# An antibody Fv against a Micrococcales TfoX N-terminal domain-containing protein

The target is a TfoX N-terminal domain-containing protein from Micrococcales.

Target sequence: MAYDEVLAHRIREILADEPDLTERAMFGGLGFMLSGHMAAAAGSGGDVMVRVDPADAAEHHASGLVEPMIMRGKEMAGWMEAPADAVATDEALAQVVGWGVAYVRTLPPKVKKPKAR

Starting Fv, with heavy (HC) and light (LC) chains each numbered sequentially: VH: DVQLQESGPSLVKPSQTLSLTCSVTGDSITRDSWSWIRKFPGNRLEYMGYVSYSGDTAYNPSLKSRISITRDTSKNQYYLDLNSVTTEDTATYYCANLRRAYWGQGTLVTVSA VL: DIVLTQSPATLSVTPGNSVSLSCRASQSISHILHWYQQKSHESPRLLIKYASSRESGIPSRFSGSGSGTDFTLSINSVETEDFGMYFCQQISNAHKTFGGGTKLEIK

Predicted structure:
Amino acid sequence: MAYDEVLAHRIREILADEPDLTERAMFGGLGFMLSGHMAAAAGSGGDVMVRVDPADAAEHHASGLVEPMIMRGKEMAGWMEAPADAVATDEALAQVVGWGVAYVRTLPPKVKKPKAR
Amino acid sequence: DVQLQESGPSLVKPSQTLSLTCSVTGDSITRDSWSWIRKFPGNRLEYMGYVSYSGDTAYNPSLKSRISITRDTSKNQYYLDLNSVTTEDTATYYCANLRRAYWGQGTLVTVSA
Amino acid sequence: DIVLTQSPATLSVTPGNSVSLSCRASQSISHILHWYQQKSHESPRLLIKYASSRESGIPSRFSGSGSGTDFTLSINSVETEDFGMYFCQQISNAHKTFGGGTKLEIK
Repeated sequence: MAYDEVLAHRIREILADEPDLTERAMFGGLGFMLSGHMAAAAGSGGDVMVRVDPADAAEHHASGLVEPMIMRGKEMAGWMEAPADAVATDEALAQVVGWGVAYVRTLPPKVKKPKAR
Repeated sequence: DVQLQESGPSLVKPSQTLSLTCSVTGDSITRDSWSWIRKFPGNRLEYMGYVSYSGDTAYNPSLKSRISITRDTSKNQYYLDLNSVTTEDTATYYCANLRRAYWGQGTLVTVSA
Repeated sequence: DIVLTQSPATLSVTPGNSVSLSCRASQSISHILHWYQQKSHESPRLLIKYASSRESGIPSRFSGSGSGTDFTLSINSVETEDFGMYFCQQISNAHKTFGGGTKLEIK
């Protein structure tokens, strides 16, 4: 599967009250978008990718829940990954996803108006 | 497969800087975060800190004023400097990648006049 | 600072018997605790992540449980290769504190 369906459901429940939530399927994951910014994503192995304020990354890493996300040997600034066992509890998952929500809400919206459905 | 090897002096005088090297083979240090841990006589372990793949560091607050962790990506090495050592810094020092559970064999450093 | 208290300090066991090792935190650390084994003249070996998740390659006789402040490592049917030191480590803050260890030895 391209992403963990149970994990995606858990993230949807956390984000249920976000009025501008959209989802975008991608390679190896399902992205959760707020106002055009990806706040979090569900990976295929049950890991969670989260977008954080780069200034907070060291503090978040110190929590033990996330590691810096690396692509092709290079850090993706502002992106962190929580392994599945770190977010096995709803409390931990909500905390990690909450970092993404909090950061994305500081950014100017870039939402392209969705097509009427 | 990944291997880590500590190197440096086995004896350091009080008030000097303890300096160690970790040589990493089998992976690039730019792809992960790398830590130092020490084991005191009496088997107590202490996490010291890490350097990230981007060169950012985070240190145990107990050591923050004395510790520096750096790297040289061209040599695939990272380093520990511990300033102003005392006999209480006598320990076996390990380099490690904690996320992937890779550890060096450890090197004993004795701090003695 | 978060203090981790491991008990007992030494545990003597005949191979084939089961044991439980305790780690108690001075404040809640949720589930953010790891267990390590260290045998004589070896580096530490990760056994259990996040209180209960067994590391790949670790025999199923090892299991972890607990949350909050009280954590247990259980070894069912101890084997001779299991003797050595066992440490818990909290990961919930920048101190990443280790417990004082439990020595598992042959009775």

Every complex described here is a computed model, and every outcome is predicted rather than measured.

## 1. LC Y50->N

LC Y50, in CDR-L2, hydrogen-bonds to the backbone of target G64 and rests against target D85 and A86. Swapping it for asparagine is predicted to weaken binding greatly. The variant has no reliable modelled pose, so its contacts are unknown. Asparagine probably cannot reproduce the combination of a broad ring and a far-reaching hydroxyl. The starting design remains the parent, on which the next variant is built.

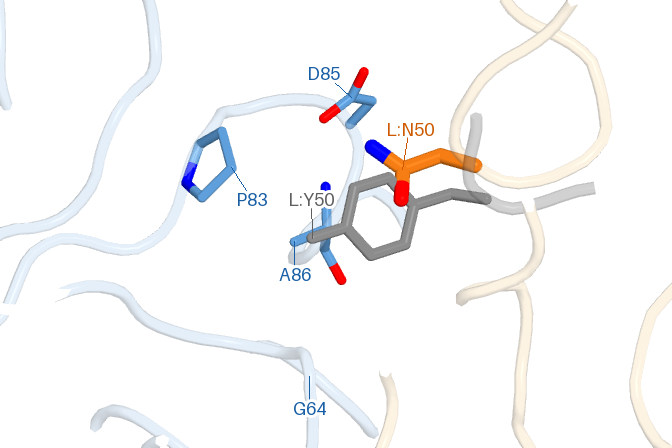
LC Y50->N laid onto the parent's pose, with the old side chain gray, the new one orange, and target G64, P83, D85 and A86 blue. In every panel, a dashed line is a polar contact in that particular model; only those that persist from model to model count as bonds in the text.

## 2. HC D56->S

Serine replaces HC D56, a CDR-H2 residue with no lasting target contact. Computed binding is essentially unchanged, and the swap is not kept. The serine grazes target A58. Elsewhere, HC R99 gains a salt bridge to target E67, while HC S54 lets go of target E75 and LC I32 of target G64. These gains and losses may cancel.

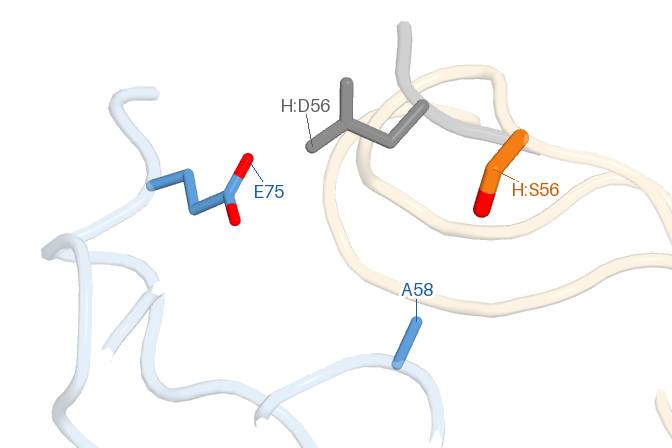
HC D56->S with target A58 and E75.

## 3. LC N93->H

In CDR-L3, LC N93 forms a backbone-to-backbone hydrogen bond with target A62. With histidine here, the variant comes out far behind in the prediction, and asparagine stays. No dependable complex emerges. A backbone bond needs no particular side chain, so the ring may instead crowd the loop or alter its shape.

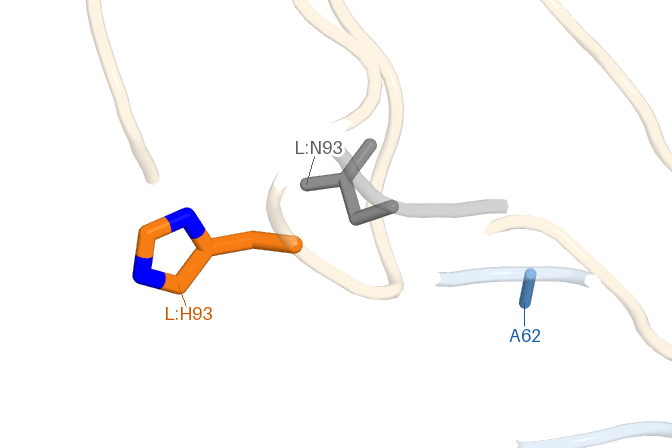
LC N93->H with target A62.

## 4. LC I32->F

This swap puts phenylalanine in CDR-L1, where LC I32 lies against target G64 and L65. Computed binding goes down steeply, and the parent is retained. The Fv cannot be placed with confidence. Both side chains are hydrophobic, which suggests a problem of fit: a rigid ring may be too large for the space isoleucine occupies.

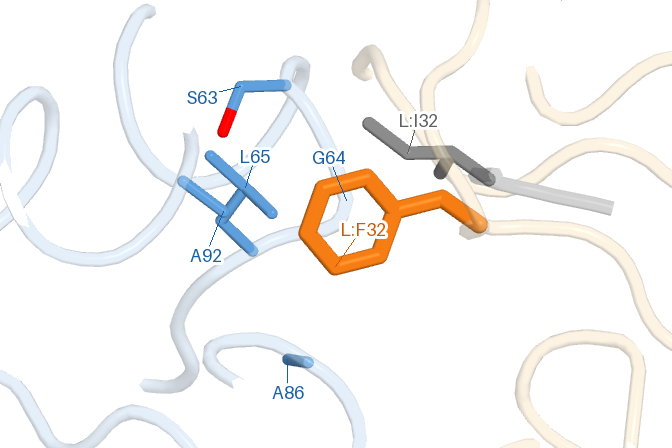
LC I32->F overlaid on the parent's pose, with target S63, G64, L65, A86 and A92.

## 5. LC A94->M

LC A94, a CDR-L3 residue that just brushes target A62, becomes methionine. The variant underperforms badly in silico and is dropped. It yields no trustworthy pose to inspect. A light contact need not mean spare room, and the longer side chain may collide with the target or neighbouring binder loops.

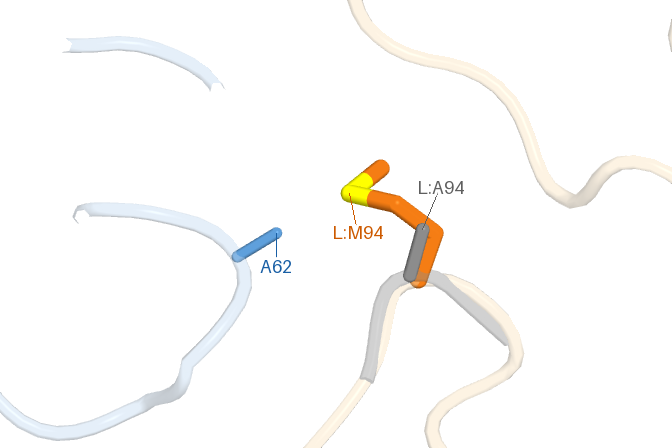
LC A94->M with target A62.

## 6. LC S30->I

Isoleucine takes the place of LC S30, a CDR-L1 residue without a steady partner on the target. The swap is predicted to strengthen binding, and this variant becomes the parent.

The isoleucine settles against target E91, plausibly using the hydrocarbon stem that even a charged glutamate offers. The pose also shifts. HC Y53 now meets target H61, HC R99 forms a salt bridge with target E67, and LC H31 hydrogen-bonds to the backbone of target D85. Meanwhile, HC Y50 loses its hold on target H61, and HC S54 its hydrogen bond to target E75. The benefit may come from the local packing, the rearrangement, or both.

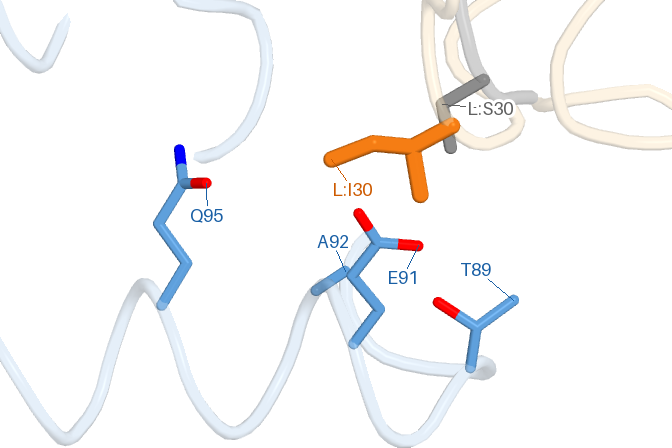
LC S30->I with target T89, E91, A92 and Q95.

## 7. LC S28->H

In the same loop, LC S28 makes no persistent target contact. With histidine in its place, the variant comes out ahead in the prediction and becomes the parent, carrying both CDR-L1 swaps. The imidazole hydrogen-bonds to target E91 and leans against it, while LC I91 loses its packing against target G64. Histidine probably helps by reaching a carboxylate too distant for serine.

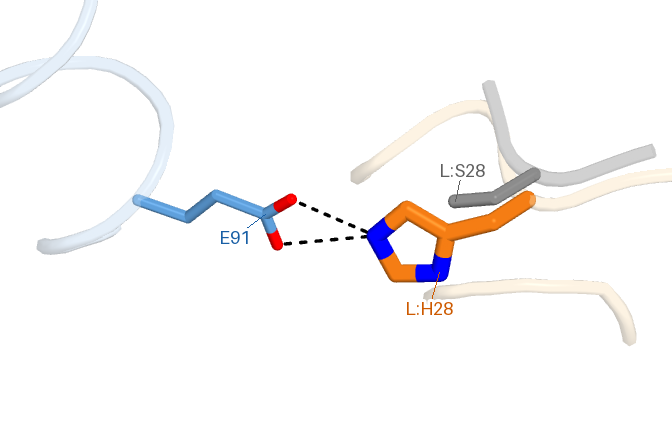
LC S28->H with target E91.

## 8. LC I91->G

LC I91, in CDR-L3, now only skims target A62, S63 and G64. Swapping it for glycine removes the side chain. The variant outperforms the parent in silico and takes its place. Glycine skims the same residues, so the contacts do not explain the gain. Shedding a branched side chain might relieve crowding or let the backbone relax.

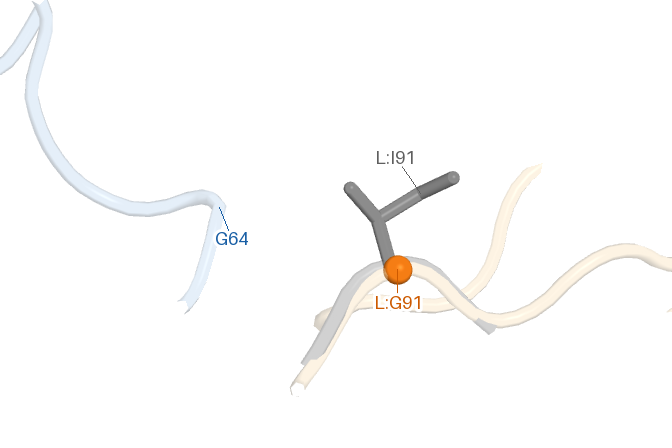
LC I91->G with target G64.

## 9. LC Y50->R

Arginine replaces LC Y50, which still hydrogen-bonds to the backbone of target G64 and covers target D85 and A86. Computed binding goes down sharply, so tyrosine stays.

Arginine preserves those contacts and adds a salt bridge to target D85, but framework residue LC K49 loses its own bridge to that aspartate. One ion pair thus replaces another, possibly with repulsion between the adjacent positive charges. Together with the asparagine variant, this suggests that the site prefers a neutral aromatic ring.

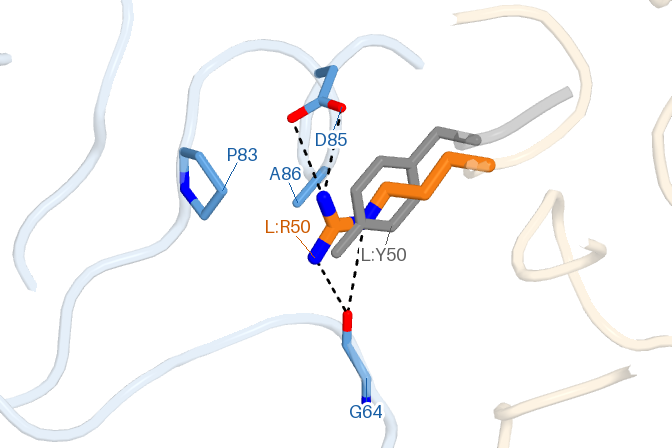
LC Y50->R with target G64, P83, D85 and A86.

## 10. HC S33->D

HC S33, in CDR-H1, makes only glancing contact with target H61. An aspartate here is predicted to weaken binding substantially and is not adopted.

Both the aspartate and HC R99 now hydrogen-bond to target H61 and press against it, and a close approach between the like charges of HC D32 and target E67 disappears. However, LC H28 loses its packing against target E91. These mostly attractive changes do not account for the result. Partly burying a carboxylate may cost more in lost hydration than the new bonds repay.

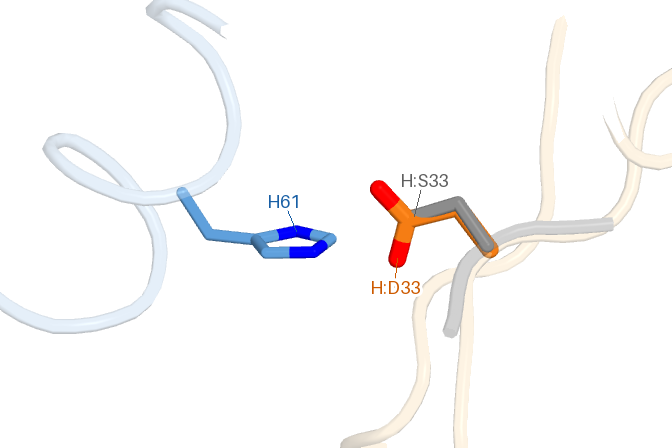
HC S33->D with target H61.

## 11. LC I30->V

LC I30 rests on target E91, and valine shortens it by one carbon. The variant comes out far behind in the prediction, leaving isoleucine in place. Valine still contacts target E91, but LC H28 no longer packs there. Isoleucine may help seat the histidine, although the visible change is small for so large an effect.

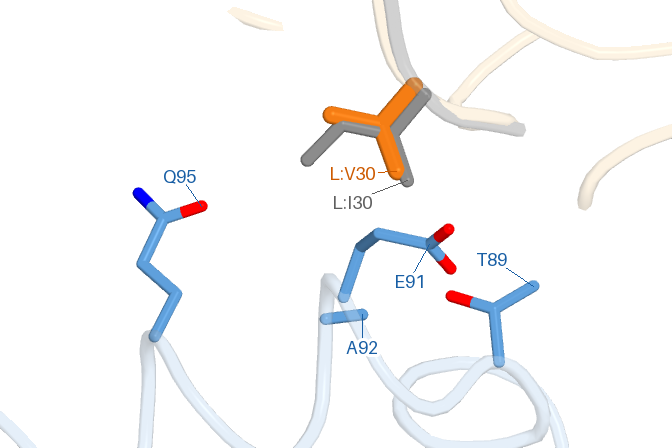
LC I30->V with target T89, E91, A92 and Q95.

## 12. LC I30->K

Here LC I30 becomes lysine, placing a positive charge at a position that touches target E91. Computed binding falls a long way, and the parent stands. With no credible pose, there is no evidence of a salt bridge. Taken with serine and valine, the result suggests that this position needs sufficient branched, nonpolar bulk more than a complementary charge.

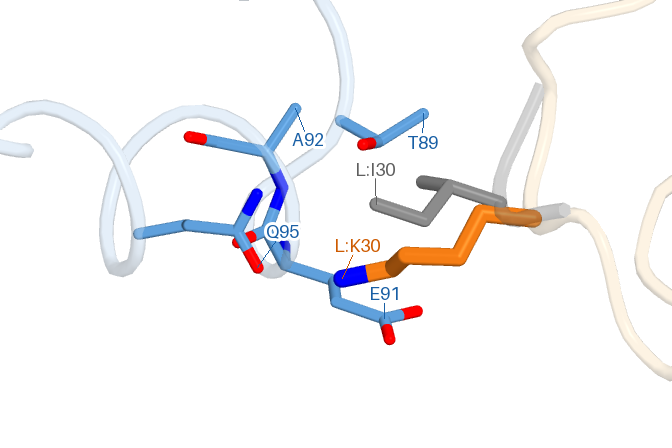
LC I30->K overlaid on the parent's pose, with target T89, E91, A92 and Q95.

## 13. HC Y53->N

The ring of HC Y53, in CDR-H2, lies against target H61, P68 and E75. The asparagine variant underperforms by a wide margin in silico and is set aside. Its placement on the target is uncertain. A short amide probably cannot span the patch that tyrosine covers.

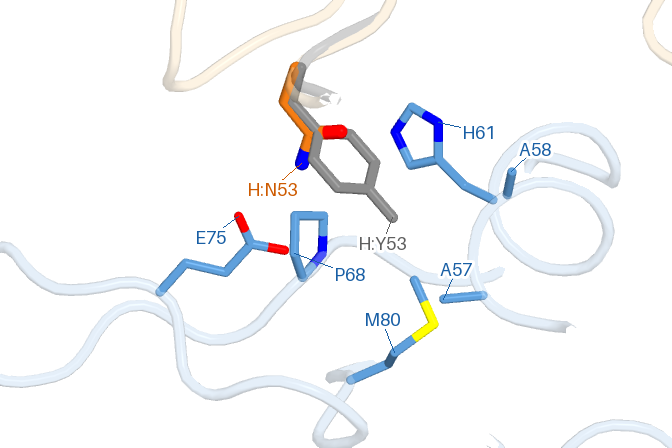
HC Y53->N laid onto the parent's pose, with target residues including H61, P68 and E75.

## 14. HC Y53->R

The same tyrosine, against target H61, P68 and E75, is swapped for arginine. This is predicted to weaken binding severely, and tyrosine is kept. Again the modelling gives no reliable pose. Since neither a short amide nor a long cation substitutes, the ring itself probably matters, as aromatic faces pack well against proline and histidine.

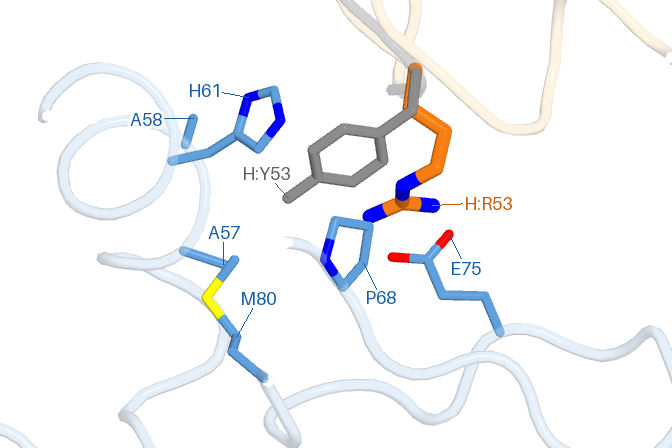
HC Y53->R laid onto the parent's pose, with target residues including H61, P68 and E75.

## 15. HC R99->T

Threonine replaces HC R99, the CDR-H3 residue that lies along target E67 and forms a salt bridge with it. Computed binding goes down, and the parent keeps its arginine. Threonine still touches target E67 but cannot pair with its charge, which likely explains the loss.

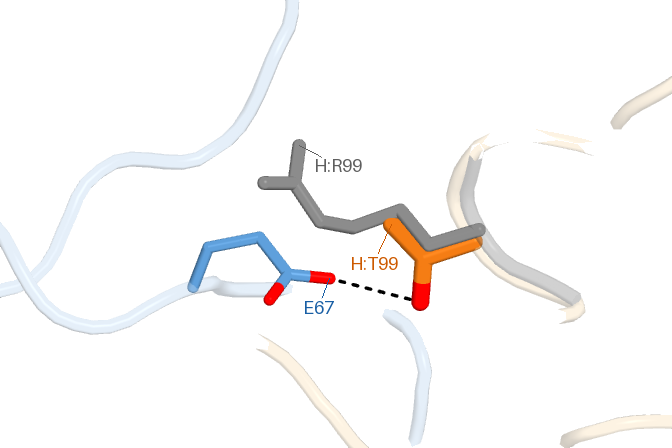
HC R99->T with target E67.

## The resulting design and what the target prefers

The best design overall is variant 8, which carries LC S28->H + LC S30->I + LC I91->G and comes out far ahead of the starting Fv in the prediction.

Final sequence: VH: DVQLQESGPSLVKPSQTLSLTCSVTGDSITRDSWSWIRKFPGNRLEYMGYVSYSGDTAYNPSLKSRISITRDTSKNQYYLDLNSVTTEDTATYYCANLRRAYWGQGTLVTVSA VL: DIVLTQSPATLSVTPGNSVSLSCRASQHIIHILHWYQQKSHESPRLLIKYASSRESGIPSRFSGSGSGTDFTLSINSVETEDFGMYFCQQGSNAHKTFGGGTKLEIK

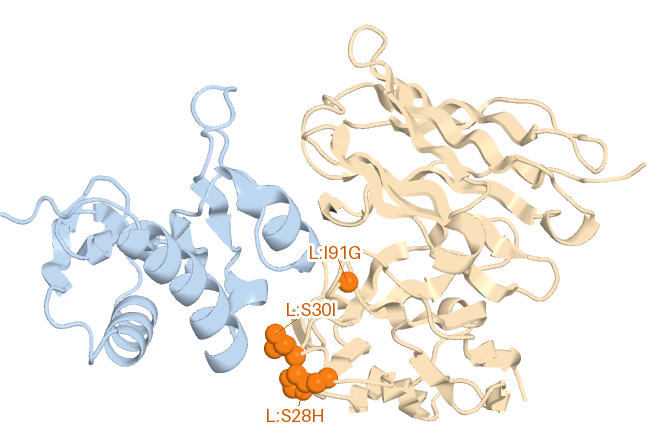
The whole final complex, with the target pale blue, the binder pale orange, and side chains that differ from the start as orange spheres.

The predictions favor a binder that engages target E91 through CDR-L1, with a hydrogen-bonding histidine at LC 28 and the nonpolar bulk of isoleucine at LC 30. They favor tyrosine at LC 50, against target G64, D85 and A86, and at HC 53, against target H61, P68 and E75. A long, positive side chain at HC 99 suits target E67, and glycine is preferred to isoleucine at LC 91.

The final model also shows contacts that no swap tests directly. LC K49 and LC S53 hold target D85, LC H31 bonds to the backbone of target D85 and A86, and LC K96 to that of target A62.

The predictions disfavor the larger side chains tried at LC 32, 93 and 94, shortening LC I30, and replacing either tyrosine with asparagine. They also disfavor new charges at LC 30, LC 50, HC 33 and HC 53. Even beside this target's acidic residues, the modelled interface generally prefers a well-fitted neutral side chain to an added positive charge.